Client: The target is a tail assembly chaperone from Serratia fonticola: MSDTTEGDLEKLLSTREIEVGKEKLTIREYSLIDSLALYQVIDPFIEALAEVMKASEMPDVEQVRAVMAEHKERIPELIGRAIDRPAAWVAKLSAADSLILIDWWWVLNRAFFIGAATRKIRATQGNKEK

The starting minibinder is: MPPPSKYRKTVKVGDHTLHLMADLDEGVFEFRVDDGKIYRAPLNIKRSDRVITLKQLQAQEAELKESDEYSEDDIREILLAIVMFLDRVLMRR

Backbone model:
């Protein structure tokens, strides 16, 4: 008989522990609550990602980094939500520490962003112009 | 022209060269760093999935750590390259 505990159900979302500088951080996959909290903030980033995906298949690393650079004011807030830290804390990290954090955050949460961009593309293609 | 069933890519990761191959017909993913060991894993090719799961990446991370040949930075960059390669391959099918 297999036994599924409530602890197993509470771990439906992936996490990743990393060390950045002397800090130990836990990066979370966005929950439903996170996605709702972020939906108004992420729209310009998702639109830019959707435009890249219309022109190419999947974004590569450099394309994602370019979109992040275009929306640099919003990135610390997005990352901060996943690690439970203020955006200002994220914005003060060294370049080397930022790269470690950004890479793992993207690995964990890229499906959320790609999915949102895909839905944006479908909505644009399905809408009738006025 | 039909899309190929086998995909290959070579990526620089720090001072290493990463060789990637995905075979959609056989459902296999392989990678090799420099002239090292070939790592092989099953490739989940469900039609609805466009990205690989974190669980699959964790298995590859464990194998790289077990080898004790790569820095944490190298392993992170290898895994990022793997996920971006496989997501692209799965999207094209």

Where do they meet?

Consultant: The binder's second helix lies against the target's helical residues from Ile100 to Arg110 and its mostly looped Glu57 to Val61 stretch. The binder's first helix reaches target Leu108 and Arg16. All structures and binding outcomes here are computed, not measured.

Client: In the first trial, does V51F+D87I make the binder stick better?

Consultant: No, predicted binding is far worse, with no reliable pose. The binder's loop residue Val51 only grazes the target, whereas its Asp87 touches target Met58 and forms a salt bridge with Arg110. Isoleucine cannot supply that charge, a plausible cause.

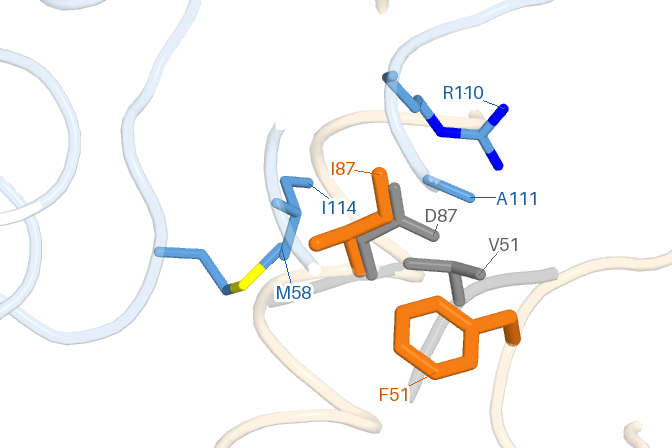
V51F+D87I laid onto the earlier pose, with old side chains gray, new ones orange, and target Met58, Arg110, Ala111 and Ile114 blue. Only one of the repeated predictions is pictured each time, with dashes for its possible hydrogen bonds; a bond that most other predictions lack is treated as absent in the text.

Client: Does V51W+V83D show enhanced affinity over the incumbent, still the starting design?

Consultant: No, predicted affinity is diminished, and no dependable complex emerges. Binder Val83 rests against target Arg110, yet offering that arginine an acid brings no benefit alongside the bulkier loop residue.

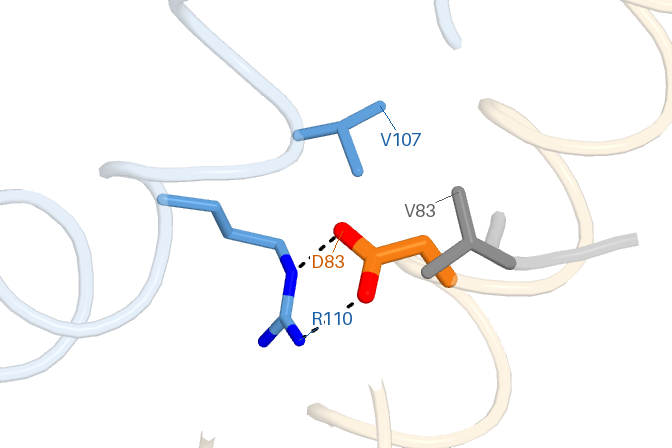
V83D beside target Val107 and Arg110.

Client: After L54N+D87N, does the binder attach better?

Consultant: No, it is expected to attach less well, and its placement is uncertain. The asparagines remove binder Leu54's hydrophobic match with target Leu108 and binder Asp87's charge opposite Arg110. Either could matter.

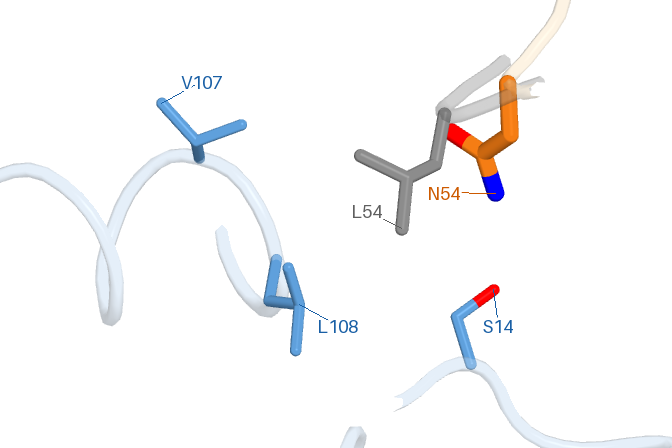
L54N laid onto the earlier pose, near target Ser14, Val107 and Leu108.

Client: Tell me if R76N+R88F compromises binding.

Consultant: Yes, predicted binding is compromised, leaving no trustworthy pose. Binder Arg76 pairs with target Asp103 and lies against Ile100 and Trp104; asparagine lacks its reach and charge. Binder Arg88 donates a hydrogen bond to the target's Met58 backbone, which a phenyl ring cannot.

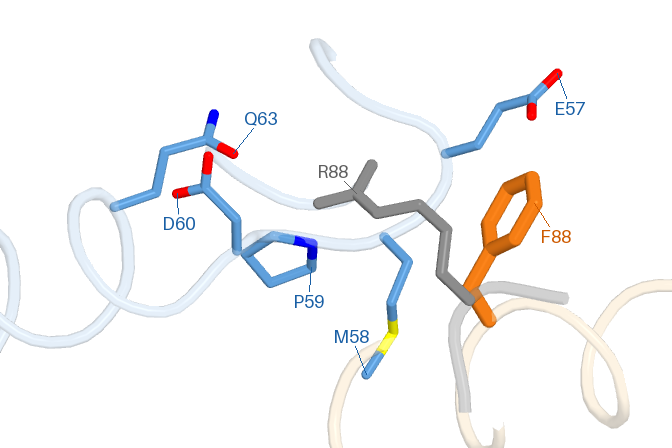
R88F near target Glu57, Met58, Pro59 and Asp60.

Client: Does binding get worse or better with L79Q+M91V?

Consultant: Worse, the prediction suggests, with the pose unresolved. Binder Leu79 meets target Trp104, and binder Met91 meets target Met58. Making one polar and the other shorter probably erodes hydrophobic packing.

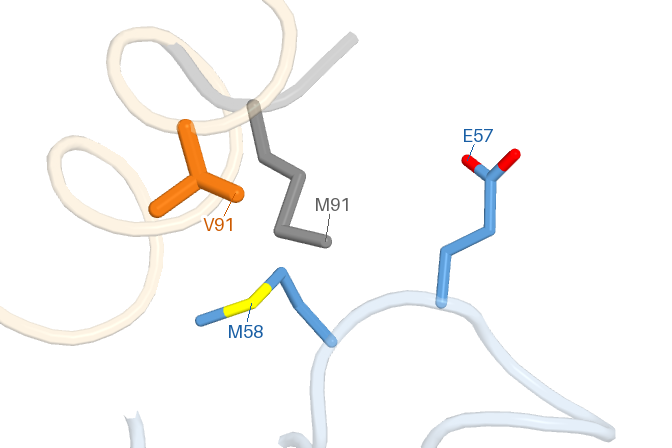
M91V beside target Glu57 and Met58.

Client: Does R50K+R88F make the binder stick better?

Consultant: Yes, it improves predicted binding and becomes the incumbent. The pose shifts, and binder Phe88 trades arginine's backbone hydrogen bond for nonpolar contacts with target Met53, Pro59 and Ile114. Binder loop position 50, previously unengaged, gains a salt bridge to target Glu29. Neither substitution is isolated, but the earlier R88F setback now points toward R76N.

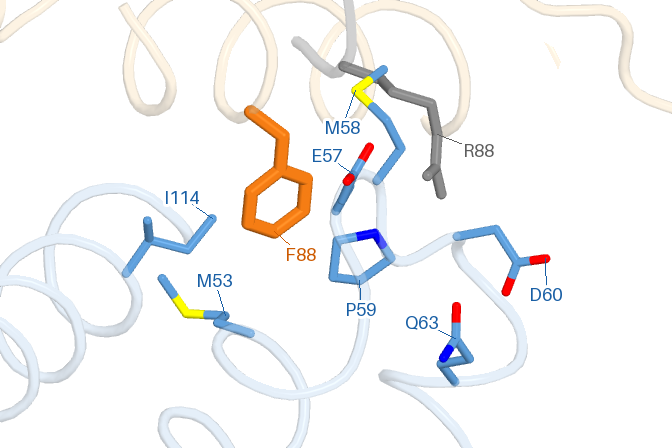
R88F among target Met53, Met58, Pro59 and Ile114.

Client: Does F85S+R92H enhance affinity over the new incumbent?

Consultant: No, modelled affinity is comparable, so neither is kept. Binder Ser85 largely gives up contact with target Met58. Binder His92 loses arginine's salt bridge to target Glu57 but hydrogen-bonds to the Met53 backbone, perhaps compensating.

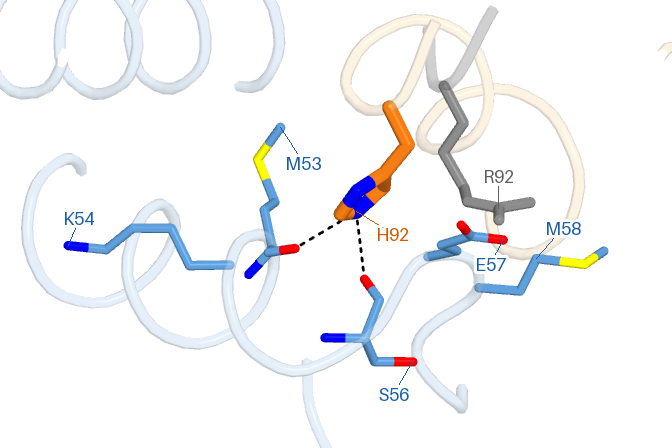
R92H near target Met53, Ser56 and Glu57.

Client: After E61M+L80F, does the binder attach better?

Consultant: No, far less well in the prediction, which cannot place it reliably. The first helix loses Glu61's salt bridge to target Arg16. Binder Leu80 nestles among target Val61, Asp103, Trp106 and Val107, where a ring may be too bulky.

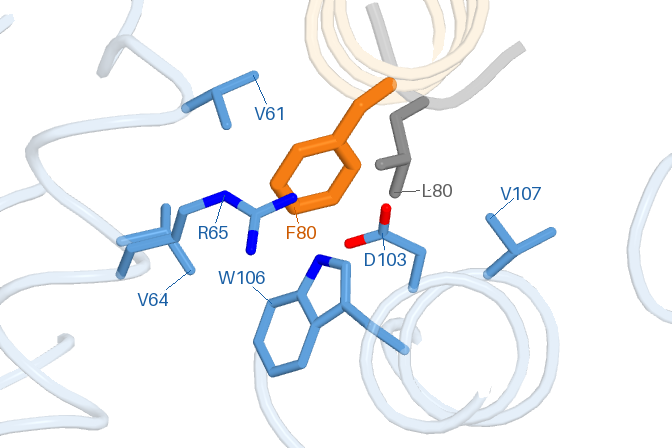
L80F among target Val61, Asp103, Trp106 and Val107.

Client: Tell me if F85L+R92K compromises binding.

Consultant: No, predicted binding is intact but no better, so the incumbent stays. Binder Leu85 still covers target Met58, while binder Lys92 exchanges the Glu57 salt bridge for hydrogen bonds to the target backbone at Met53 and Ser56. That bridge looks replaceable.

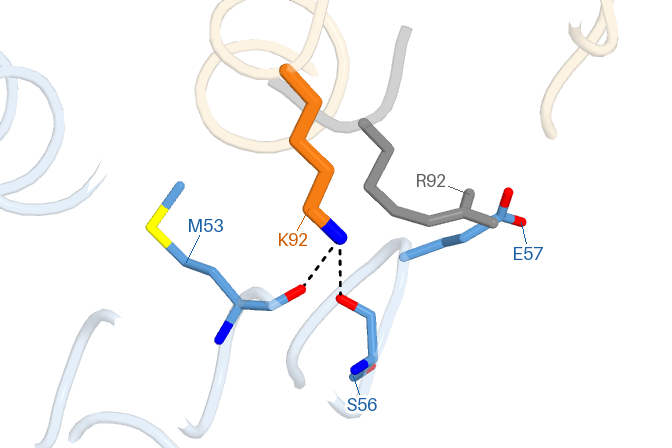
R92K near target Met53, Ser56 and Glu57, with the old binder laid onto the new pose.

Client: Is binding worse or better with K9M+F85Y?

Consultant: Worse, as modelled. Both new side chains touch target Met58, but the binder's first strand loses Lys9's hydrogen bond to that residue's backbone. Binder Met91 also leaves target Met53 and Thr118. These losses may outweigh the added packing.

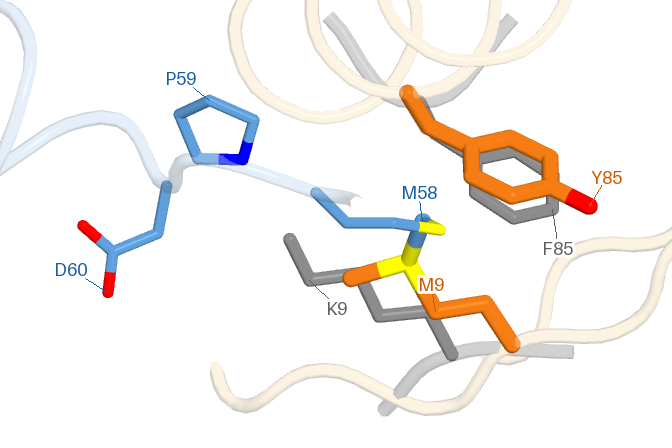
K9M+F85Y beside target Met58, Pro59 and Asp60.

Client: Does D15G+F85L make the binder stick better?

Consultant: Yes, predicted binding improves, and both carry forward. Binder Leu85 keeps the contact with target Met58, and binder Tyr7 now engages target Glu57 and Met58. Binder loop position 15 has no lasting contact before or after. Since F85L gives no gain with R92K, glycine may help indirectly, though the contacts don't show how.

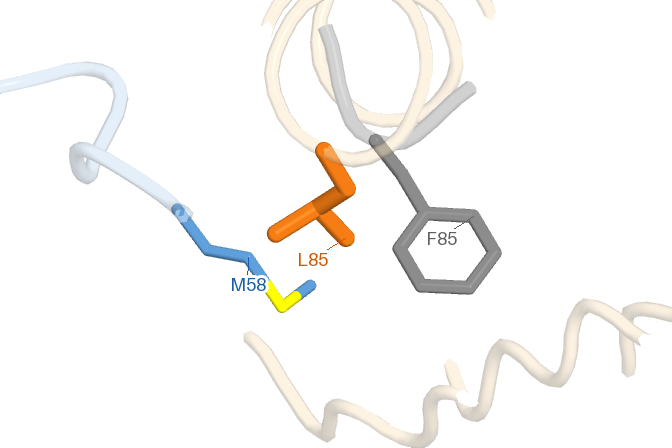
F85L beside target Met58.

Client: Does E61T+D87N enhance affinity over this incumbent?

Consultant: No, computed affinity is greatly diminished, with no credible pose. Neutralizing both binder acids removes the salt bridges to target Arg16 and Arg110, which polarity alone apparently cannot replace.

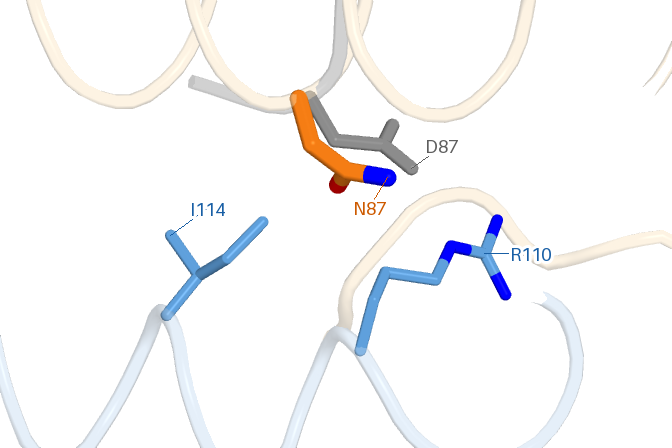
D87N laid onto the earlier pose, beside target Arg110 and Ile114.

Client: After E61W+L85D, does the binder attach better?

Consultant: No, it is predicted to attach far less well, in no definite position. Tryptophan cannot form the salt bridge with target Arg16, and aspartate brings a charge where binder Leu85 meets the target's nonpolar Met58. Both probably hurt.

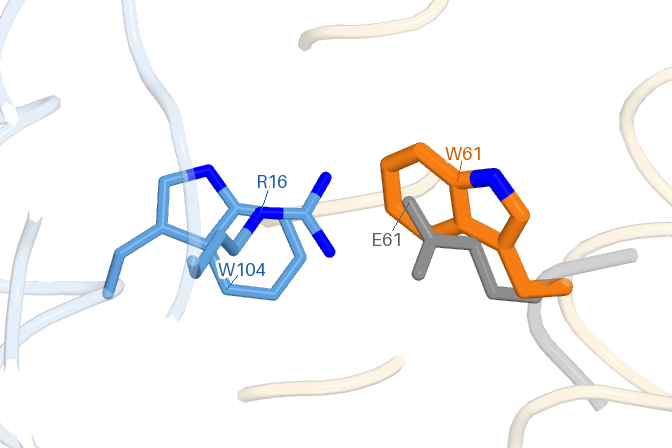
E61W laid onto the earlier pose, near target Arg16 and Trp104.

Client: Tell me if K50W+F88I compromises binding.

Consultant: Yes, predicted binding is severely compromised. Binder Lys50 has no stable partner in this incumbent, nor does tryptophan find one. Binder Phe88 reaches target Leu49, Met53, Pro59, Val64 and Ile114, whereas isoleucine meets only Met58 and Pro59, suggesting it underfills that hydrophobic patch.

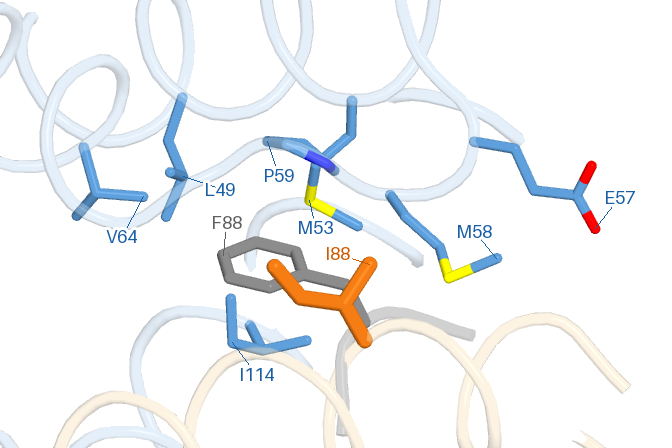
F88I among target Leu49, Met53, Met58, Pro59, Val64 and Ile114.

Client: Does binding get worse or better with V83G+L85F?

Consultant: Better, the prediction indicates, making this the incumbent. Binder position 83 only brushes the target either way, and the restored Phe85 stays on target Met58. The pose shifts, bringing binder Val51, Leu80 and Met84 against target Ile114, Val107 and Pro59, respectively. Removing valine's side chain may let the helix reseat.

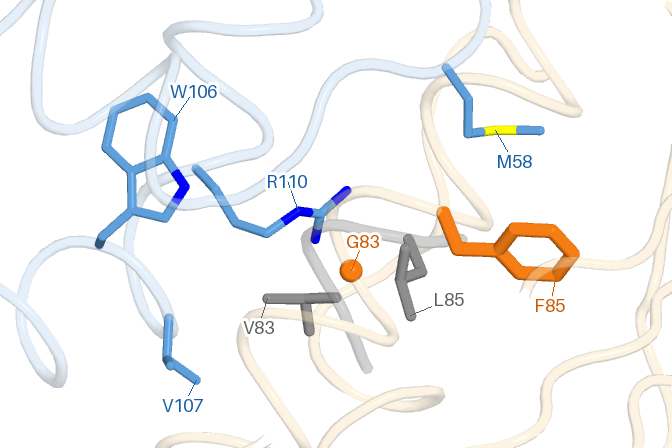
V83G+L85F near target Met58, Trp106, Val107 and Arg110.

Client: Does K9E+E61K make the binder stick better?

Consultant: No, predicted binding is far worse, without a convincing complex. Binder Lys9 donates a hydrogen bond to the target's Pro59 backbone, which glutamate cannot. Binder Lys61 would presumably repel target Arg16 instead of pairing with it.

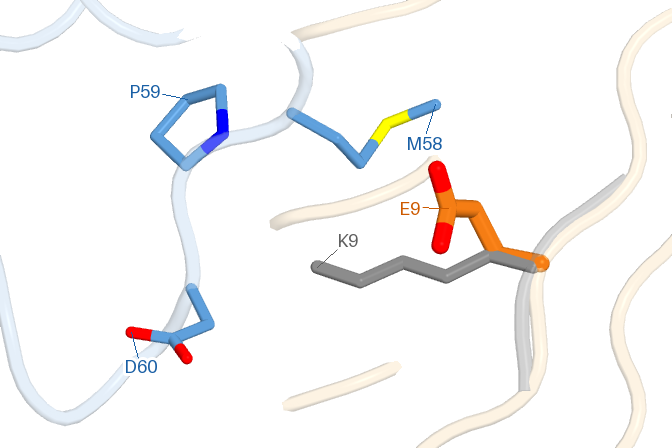
K9E laid onto the earlier pose, near target Met58, Pro59 and Asp60.

Client: Does L43I+E77K show enhanced affinity?

Consultant: No, expected affinity is comparable, and the incumbent stands. Neither binder position, 43 in a loop or 77 in the second helix, consistently touches the target before or after, which probably explains the tolerance.

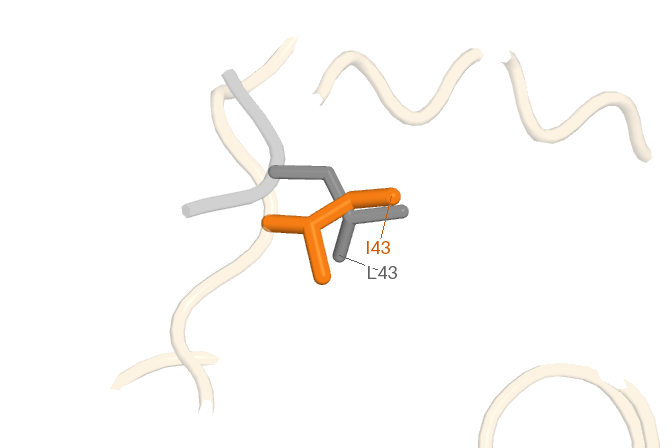
L43I, with no target residue close enough to draw.

Client: After M84Q+F85G, does the binder attach better?

Consultant: No, less well, as modelled. Binder Met84 lies against target Pro59, Asp60 and Val64. In a shifted pose, glutamine hydrogen-bonds to target Trp106 and the Pro59 and Asp60 backbones, while binder Gly85 scarcely reaches target Met58. The new bonds seemingly fail to repay the lost packing, and glycine may loosen the helix.

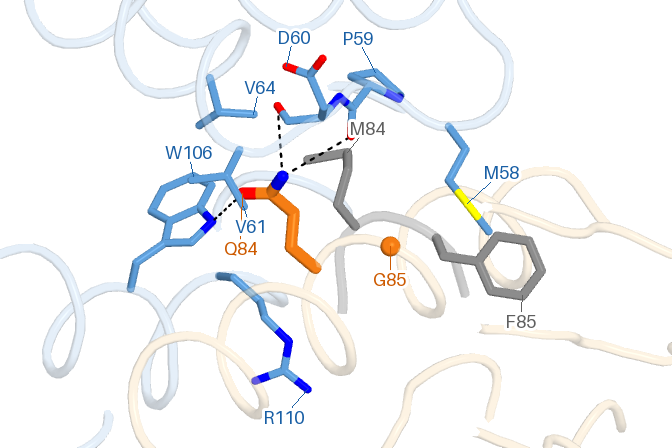
M84Q+F85G near target Met58, Pro59, Asp60, Val64 and Trp106.

Client: Is binding worse or better with I52E+R76Y?

Consultant: Much worse, by prediction, with no settled pose. Tyrosine cannot keep binder Arg76's salt bridge to target Asp103. Binder Ile52 hydrogen-bonds to target Arg110 through its backbone, so any harm from glutamate may come from disturbing that binder loop.

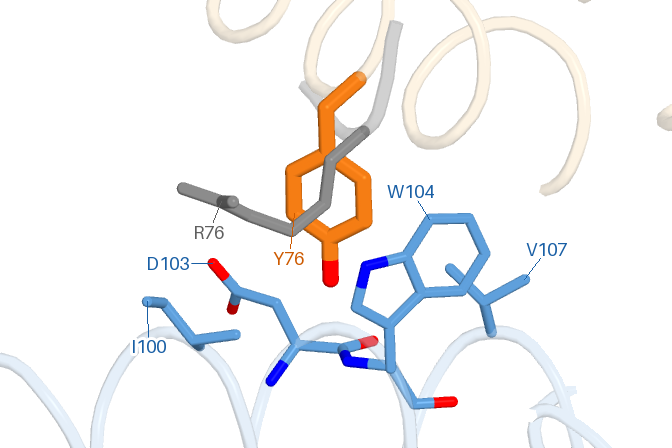
R76Y near target Ile100, Asp103, Trp104 and Val107.

Client: Which design is best overall?

Consultant: D15G+R50K+V83G+R88F, predicted to bind far better than the start, with a confidently modelled interface: MPPPSKYRKTVKVGGHTLHLMADLDEGVFEFRVDDGKIYRAPLNIKRSDKVITLKQLQAQEAELKESDEYSEDDIREILLAIGMFLDFVLMRR

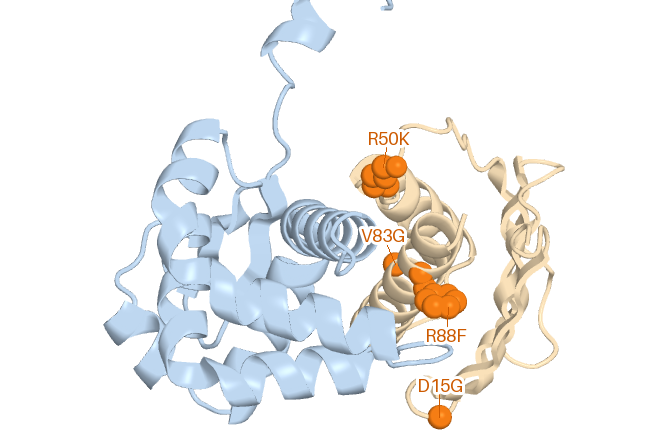
The final complex, with the target pale blue, the binder pale orange and side chains that differ from the start as orange spheres.

Client: What does this target want from a binder?

Consultant: The predictions favor hydrophobic packing framed by salt bridges: binder Glu61, Arg76 and Asp87 opposite target Arg16, Asp103 and Arg110, respectively. Every trial replacing one of those binder residues fares worse, although substitutions always come in pairs, so individual roles are inferred.

They also favor leucines at binder positions 54, 79 and 80 against the target's Trp104 to Leu108 surface. Around the target's Met58 and Pro59, they favor binder Met84, an aromatic ring at 88, phenylalanine or leucine at 85, and Lys9 as a hydrogen-bond donor. Binder position 83 can be tiny, and 92 accepts histidine or lysine.

The changes to avoid are neutralizing or reversing the three paired charges, making the packing leucines or Met84 polar, enlarging Leu80 and shrinking Phe88.